# Designing a minibinder for a surface of NasE

The binder covers a surface of strands, loops and one helical position on NasE, the small subunit of nitrite reductase [NAD(P)H] from Actinomycetes. The patch mixes charged and nonpolar side chains with exposed backbone.

Target sequence: MEIGEMADLALGEGRAYVLGDKQIAVFRMTDGTLRATSAVCPHKGGPLADGQFDLGTIVCPLHQYAFGFADGACTTAGIGTIEVYRAEDRDGRIVVWV

Starting minibinder, 63 residues: NFFYNEKEGHKVMTKLAEKKDLKGIFKELKKIGKEYFPDYDEEDLKKLAKTLMRRMKKNGIIN

In silico complex, binder last:
């Protein structure tokens, strides 16, 4: 599913997109690759797209819980997991598989 | 939840941008928090205010 344009997503930037009834965060790594997750932190619904991230993790800005991009798992037990999605740059468009 | 309803989320973000500073944004979030963020305590709303202000500055919506 095409959800936006790469031109609107800077390197090192996360942005939230609405796709049907889902809110999806897409993160553009400094190496240009994409990661995609739920935009909603399982702890209290915090805005994951606005969090700090590196190649391996996204950190929710409300309570700093960290989730791995590989499996969505939180580094803190009992917080929960996030959905992770495949995302690619296809001809300058952001494509996400949900 | 305004993250799931883009139309309502946009209305809220527009109103927050009018407040110009962190104190105003926080005060507005406290007003609407019972409806949009019923599980958030005051510290959660403060953290959300800081987060949203940072987003708006990054996007050129406020100074």
């Amino acid at each position: 599913m095409e959800i936006g344009e790469m031109a609107d997503l800077a390197l090192g930037e996360g942005r939230a997109y609405v796709l049907g009834d889902k809110q999806i965060a897409v993160f553009r790594m400094t190496d240009g690759t994409l990661r995609a997750t739920s935009a909603v932190c399982p702890h209290k619904g915090g805005p994951l797209a606005d969090g700090q991230f590196d190649l391996g993790t996204i950190v929710c800005p409300l309570h700093q819980y960290a989730f791995g991009f590989a499996d969505g798992a939180c580094t803190t037990a009992g917080i929960g997991t996030i959905e992770v999605y495949r995302a690619e740059d296809r001809d300058g468009r952001i494509v996400v598989w949900v | 939840n305004f993250f799931y309803n883009e139309k309502e989320g946009h209305k809220v973000m527009t109103k927050l941008a009018e407040k110009k500073d962190l104190k105003g944004i926080f005060k507005e979030l406290k007003k609407i928090g019972k409806e949009y963020f019923p599980d958030y305590d005051e510290e959660d709303l403060k953290k959300l205010a800081k987060t949203l202000m940072r987003r708006m500055k990054k996007n050129g919506i406020i100074n």

All structures and binding outcomes here are computed from modelled interfaces, not measured. Each trial mutates the current lead, initially the starting design, and is compared with it.

## The N-terminal loop and helix 3

Trial 1 is F3H/R55H/N59K. Binder Phe3, in the N-terminal loop, rests on target Pro47. In helix 3, Arg55 forms a salt bridge with target Asp50, and Asn59 grazes target Glu13. Is the combination beneficial, detrimental or neutral?

Result: Predicted to be strongly detrimental. The variant has no reliable bound position. Histidine is shorter than arginine and mostly uncharged, so losing the salt bridge is a plausible cause, though the three effects cannot be separated.

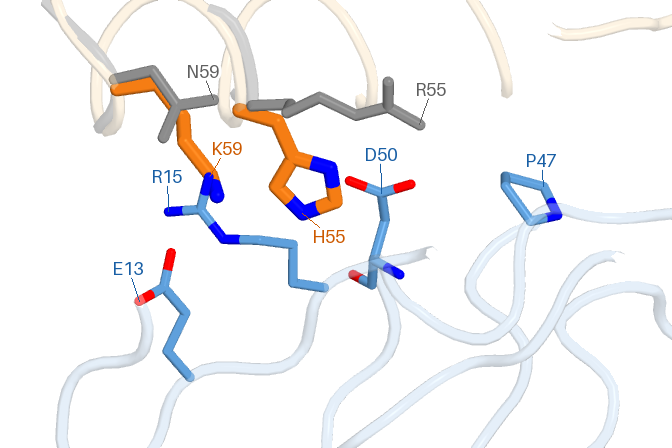
R55H/N59K overlaid on the current lead's pose, with old side chains gray, new ones orange, and target Glu13, Arg15, Pro47 and Asp50 blue. Only one of the repeated predictions is pictured each time, with dashes for its possible hydrogen bonds; the text follows the consensus of the predictions, so the two can differ.

Trial 2 changes only binder Phe3, the ring against target Pro47. Is F3L likely to strengthen binding?

Result: No, it is predicted to be about neutral, and the current lead stays. Leucine makes no lasting target contact, which suggests that the ring contributes little.

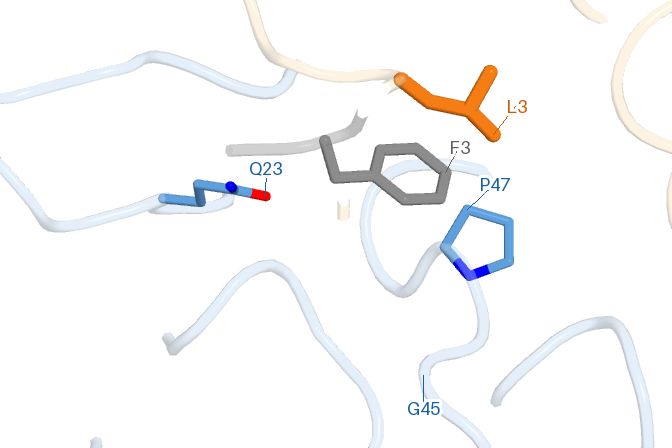
F3L near target Gln23, Gly45 and Pro47.

Trial 3 alters binder Phe3, its loop neighbour Tyr4 and Leu48 of helix 3, which touch target Pro47, Gln23 and Leu62, respectively. Which direction does binding move with F3N/Y4F/L48G?

Result: Sharply downward, in the prediction. No dependable complex emerges. Glycine removes a nonpolar side chain and may loosen helix 3, but the loop mutations could also contribute.

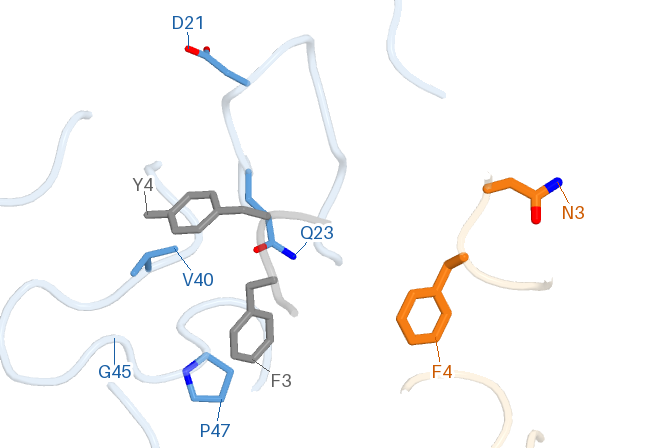
F3N/Y4F overlaid on the current lead's pose, near target Gln23, Val40, Gly45 and Pro47.

Trial 4 changes Phe3 along with two helix 3 residues. Binder Asp44 pairs with target Lys44 and hydrogen-bonds to target His63, while binder Lys58 pairs with target Glu13. Would F3Y/D44Q/K58Y help or hurt the interaction?

Result: It is expected to hurt badly. The binder's placement becomes uncertain, perhaps because both helix positions lose the charges behind their salt bridges.

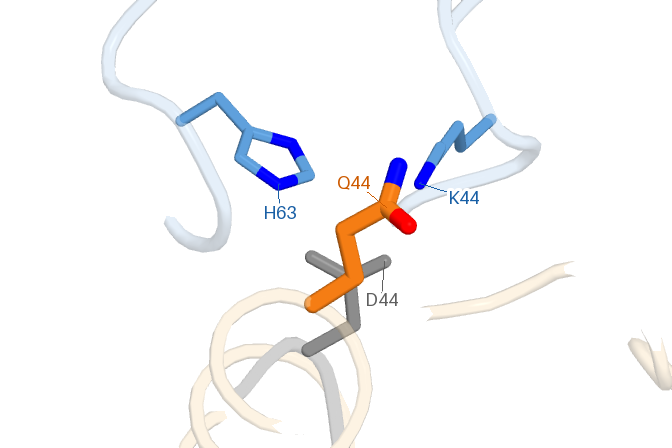
D44Q overlaid on the current lead's pose, beside target Lys44 and His63.

Trial 5 concerns binder Asn59, late in helix 3 and only just in contact with target Glu13. If the N59D variant were built, would it beat the current lead?

Result: Most likely, yes. Predicted binding improves, and N59D is carried forward. Asp59 forms a salt bridge with target Arg15, apparently outweighing the nearby like charge of Glu13. Elsewhere, binder Tyr4 gains packing and a hydrogen bond to the backbone of target Gly45, and binder Asn5 meets target Val18, while binder Asp39 loses its backbone hydrogen bond to target Lys44. These shifts may share in the effect.

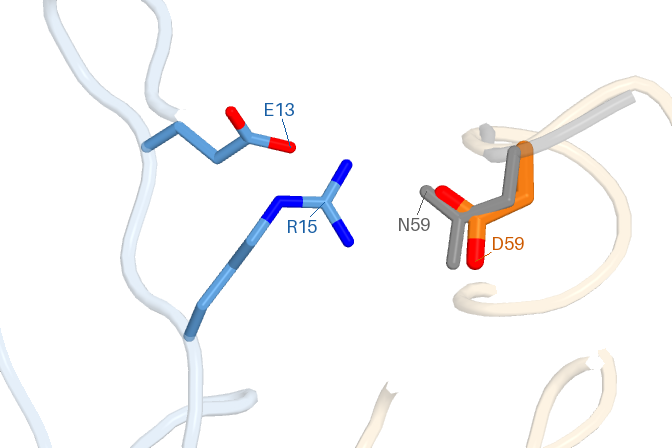
N59D beside target Glu13 and Arg15.

Trial 6 returns to binder Arg55 and its salt bridge with target Asp50. Which label fits R55Q: beneficial, detrimental or neutral?

Result: Detrimental, by a large predicted margin. The variant cannot be placed with confidence. Glutamine is polar but neutral, and probably cannot replace the charged pairing.

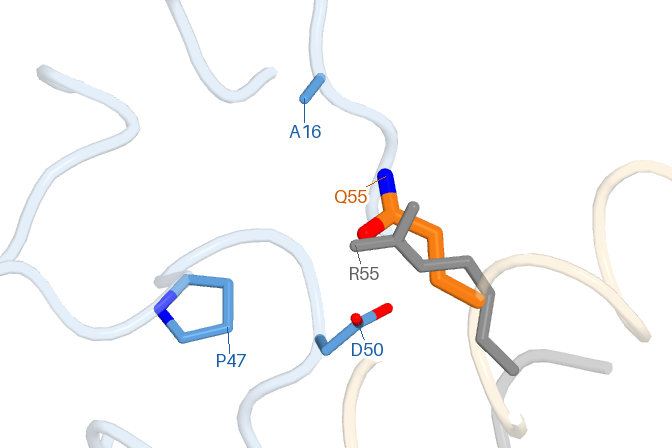
R55Q near target Ala16, Pro47 and Asp50.

Trial 7 puts lysine in place of the same arginine, opposite target Asp50. Is R55K likely to strengthen binding?

Result: No, it is predicted to weaken it greatly, again leaving no convincing complex. Positive charge alone seems insufficient. Both substitutions suggest a need for arginine's reach and its flat guanidinium group, which can donate paired hydrogen bonds to a carboxylate.

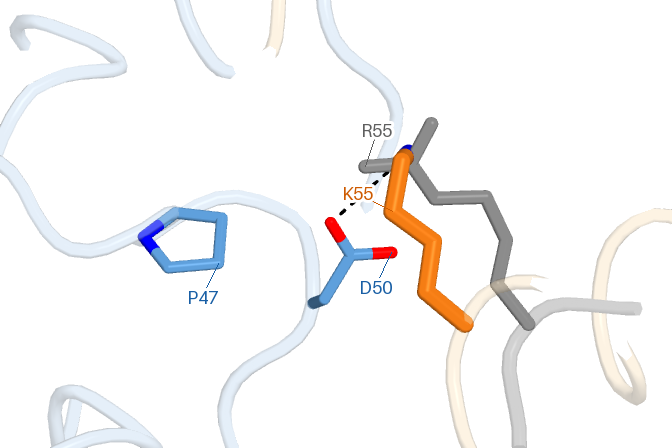
R55K near target Pro47 and Asp50.

## Helix 1 and the contacts with the target's loops

Trial 8 is E6G/F37G/L48A. Binder Glu6, in helix 1, forms a salt bridge with target Arg15, bonds backbone to backbone with target Ala16, and lies near target Asp50. Binder loop residue Phe37 brushes target Lys44 and Gly45, and Leu48 now rests on target Pro47. Which way does binding move?

Result: Steeply downward, as computed, with no trustworthy bound arrangement. Trimming three side chains and introducing glycines could cost both packing and fold stability.

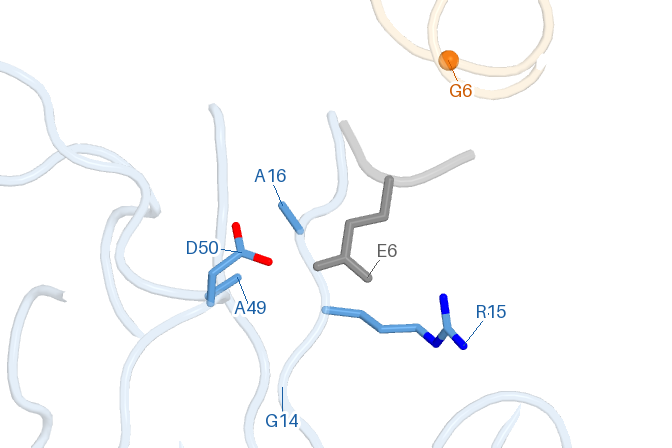
E6G overlaid on the current lead's pose, near target Arg15, Ala16 and Asp50.

Trial 9 changes binder Tyr40, in the loop before helix 3. It lies against target Lys44 and Leu62 and hydrogen-bonds to the Lys44 backbone. Would Y40I help or hurt?

Result: Hurt, and severely, according to the prediction. No clear binding position remains. Short, branched isoleucine probably cannot stand in for a ring tipped with a hydroxyl.

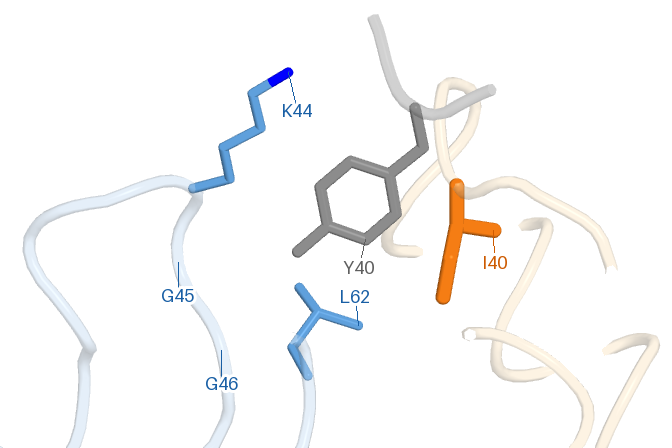
Y40I near target Lys44, Gly45, Gly46 and Leu62.

Trial 10 spans helix 3. Binder Asp44 engages target Lys44 and His63, Lys47 lies along target Leu62 and hydrogen-bonds to its backbone, and Asp59 pairs with target Arg15. Would a D44H/K47L/D59L variant outperform the current lead?

Result: Probably not; it is predicted to fall far short. Its contacts cannot be read reliably, but removing two acids that face positive target residues is a reasonable explanation.

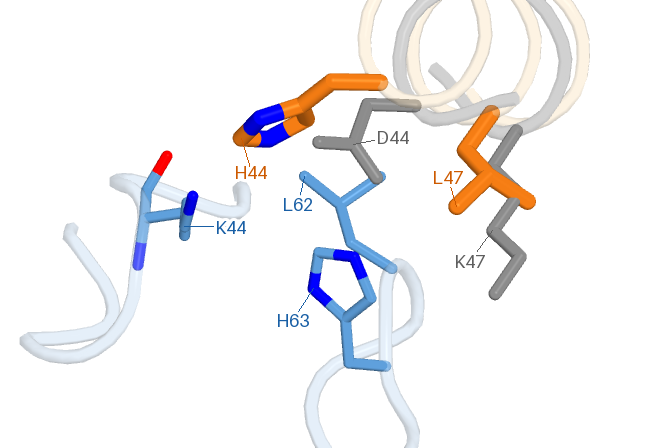
D44H/K47L beside target Lys44, Leu62 and His63.

Trial 11 is Y4V/Y40L/T51V. Binder Tyr4 now touches target Gln23, Ala39, Val40, Gly45 and Pro47. Tyr40 spans target Lys44 and Leu62, and Thr51, in helix 3, meets target Asp50 and Pro61. Is this set beneficial, detrimental or neutral?

Result: Detrimental in the model. Val4 loses Gly45 and Pro47, Leu40 keeps only its packing against Lys44, and both tyrosine hydrogen bonds disappear. Val51 retains threonine's contacts. Binder Glu6 also loses its backbone bond to target Ala16, although Asp44 gains packing against target His63. The lost tyrosine contacts are likely contributors, but no mutation is isolated.

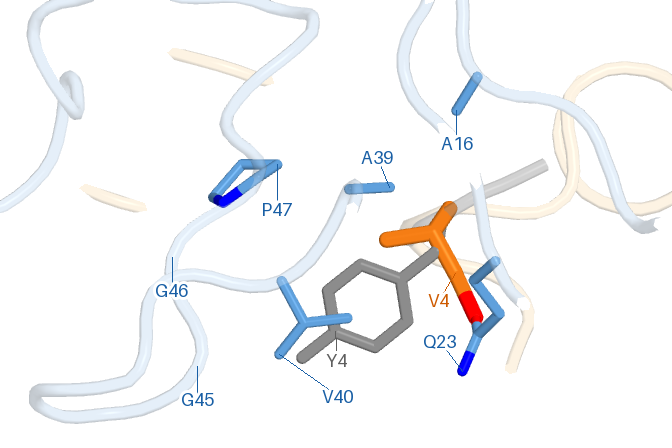
Y4V among target Gln23, Ala39, Val40, Gly45 and Pro47.

Trial 12 changes only binder Phe37, which lightly touches target Lys44 and Gly45. Is F37L likely to strengthen binding?

Result: No, predicted binding weakens. Leu37 has no persistent target contact. Binder Tyr4 loses its hold on target Val40 and Gly45, while binder Asn1 picks up target Gln23, Gly45 and Pro47. The phenylalanine may therefore act indirectly, helping to position the N-terminal loop.

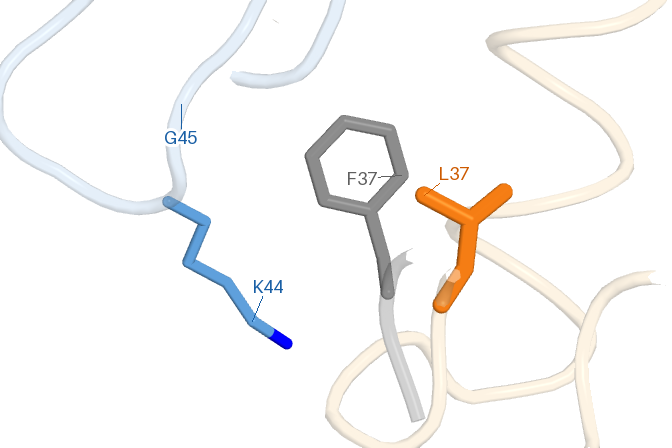
F37L near target Lys44 and Gly45.

Trial 13 revisits binder Asp44 (facing target Lys44 and His63), Lys47 (on target Leu62) and Asp59 (paired with target Arg15). Which direction does binding take with D44N/K47Y/D59Y?

Result: Far downward, by prediction, and the modelled complex is unreliable. As in trial 10, both acids are neutralized, and the bulky rings may add to the problem.

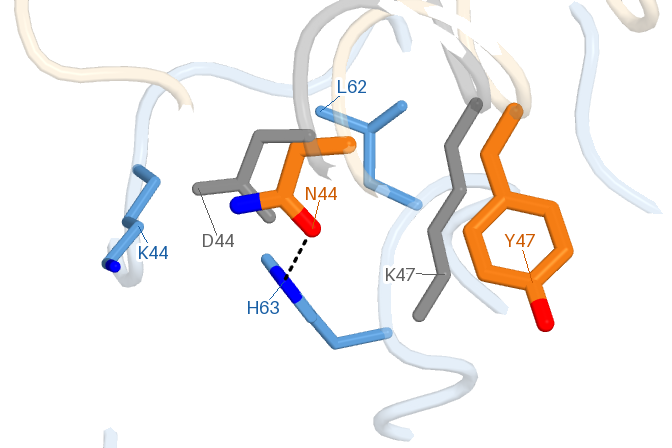
D44N/K47Y beside target Lys44, Leu62 and His63.

## The target strand from Glu13 to Ala16

Trial 14 involves all three helices. Binder Glu6 pairs with target Arg15 but sits near the negative target Asp50. Leu22, in helix 2, has no regular target contact, and Lys58 forms a salt bridge with target Glu13. Would E6Q/L22R/K58R help or hurt?

Result: Help, with a large predicted gain, and this variant becomes the current lead. Gln6 keeps the packing against Arg15 and the backbone bond to target Ala16, shedding both the salt bridge and the like-charge encounter. Arg22 makes no stable target contact, and Arg58 leans on Glu13 without a salt bridge. Relief of repulsion near Asp50 is a plausible reason, but any of the three mutations could contribute.

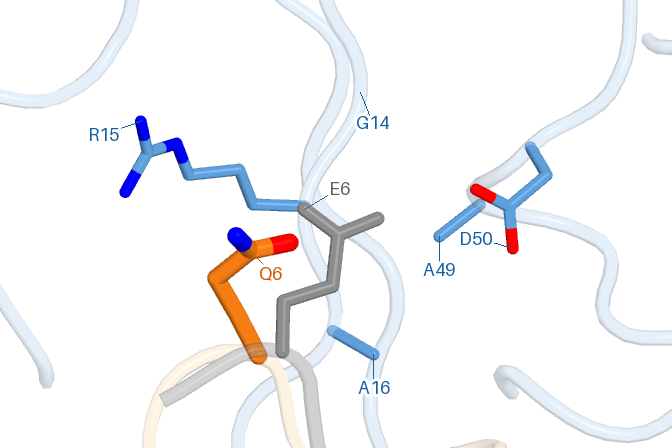
E6Q near target Arg15, Ala16 and Asp50.

Trial 15 is Q6H/K47L/D59N. Binder Gln6 contacts target Arg15 and Ala16, and Lys47 holds target Leu62. Asp59 remains near target Glu13, now without its bridge to Arg15. If built, would this variant beat the current lead?

Result: Probably not; they are predicted to be about even, so the mutations are not kept. His6 preserves glutamine's contacts and adds a hydrogen bond to Arg15. Leu47 still touches Leu62 but loses the hydrogen bond, and Asn59 skims Glu13. Small gains and losses may cancel.

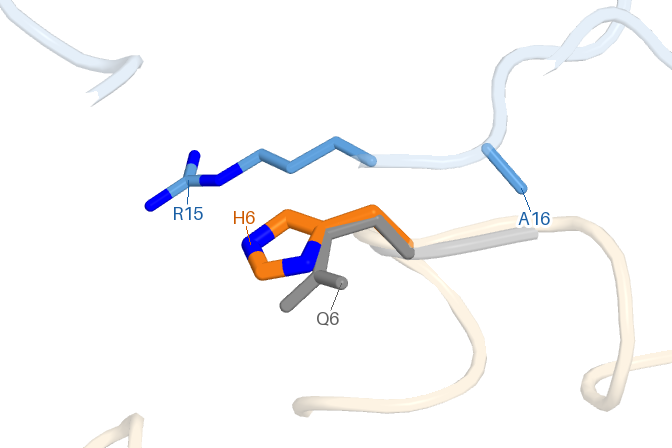
Q6H beside target Arg15 and Ala16.

## Around target Pro47, Pro61 and Leu62

Trial 16 changes binder Asp39, a loop residue in faint contact with target Lys44, along with Lys47 on target Leu62 and Leu48 on target Pro47. Is D39E/K47W/L48F beneficial, detrimental or neutral?

Result: Computed to be highly detrimental. Glu39 remains marginal. Trp47 lies against target Pro61 and Leu62, bonding to the backbone of Pro61 instead of Leu62, while Phe48 loses contact with Pro47. The larger rings may fit poorly, though these contacts do not fully explain so large a drop.

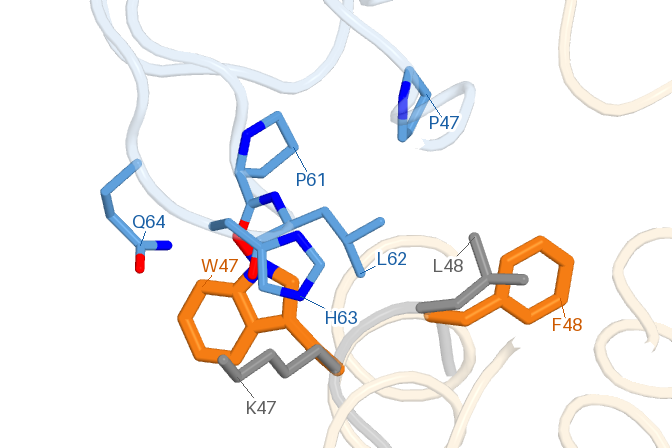
K47W/L48F near target Pro47, Pro61, Leu62 and His63.

Trial 17 changes binder Thr51, which sits against target Asp50 and Pro61. Is T51Y likely to strengthen binding?

Result: No, much weaker binding is expected, and no credible bound position is found. Valine keeps these contacts in trial 11, which suggests that tyrosine is too large for the space.

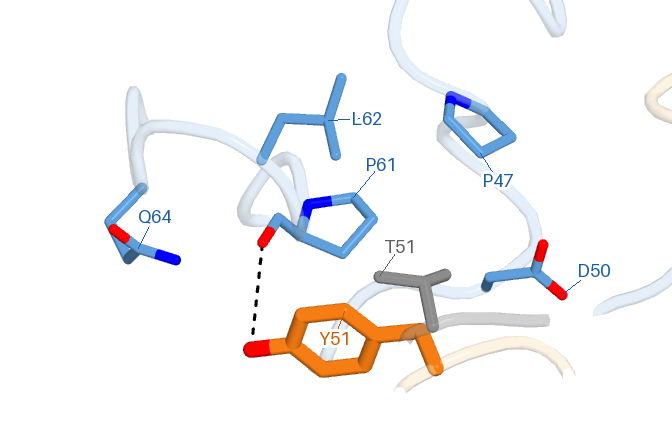
T51Y near target Pro47, Asp50, Pro61 and Leu62.

Trial 18 alters binder Asn5, in the loop touching target Val18, with Tyr40 on target Lys44 and Leu62, and Leu48 on target Pro47. Where does binding move with N5D/Y40F/L48A?

Result: A long way downward in the prediction, with the binder's position unresolved. Phe40 lacks the hydroxyl for bonding to the Lys44 backbone, Ala48 offers less packing, and Asp5 adds a charge. Any of these may matter.

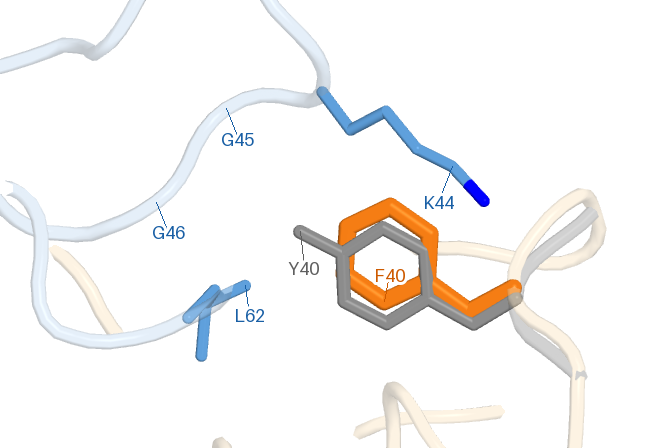
Y40F overlaid on the current lead's pose, near target Lys44, Gly45, Gly46 and Leu62.

## The whole interface

The best design overall comes from trial 14. It carries E6Q/L22R/K58R/N59D and is predicted to bind far better than the starting design, with a confidently modelled interface.

Final sequence: NFFYNQKEGHKVMTKLAEKKDRKGIFKELKKIGKEYFPDYDEEDLKKLAKTLMRRMKRDGIIN

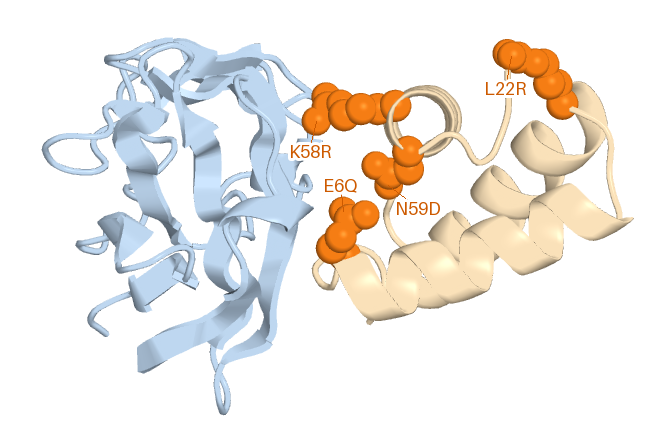
The final complex, with the target pale blue, the binder pale orange, and side chains that differ from the start as orange spheres.

The predictions favor arginine at binder position 55, opposite target Asp50, and tyrosine at 40, against target Lys44 and Leu62. They also favor a compact residue at 51 and phenylalanine at 37, despite its slight direct contact. Single mutations support each of these preferences.

Combined mutations suggest, less firmly, keeping binder Tyr4 against target Gly45 and its neighbours, Asp44 by target Lys44 and His63, and Leu48 on target Pro47. Position 6 appears to suit a neutral polar residue, with its backbone bonded to target Ala16. Aspartate at 59 improves predicted binding when it reaches target Arg15, but seems replaceable in the final design. Positions 3 and 47 appear to tolerate leucine.

The predictions disfavor replacing Arg55 even with lysine, putting a large ring at 51, and exchanging the aromatic residues at 37 or 40 for aliphatic ones. They also go against every combination tried that removes the charge at 44 or makes the side chain at 48 much smaller or larger.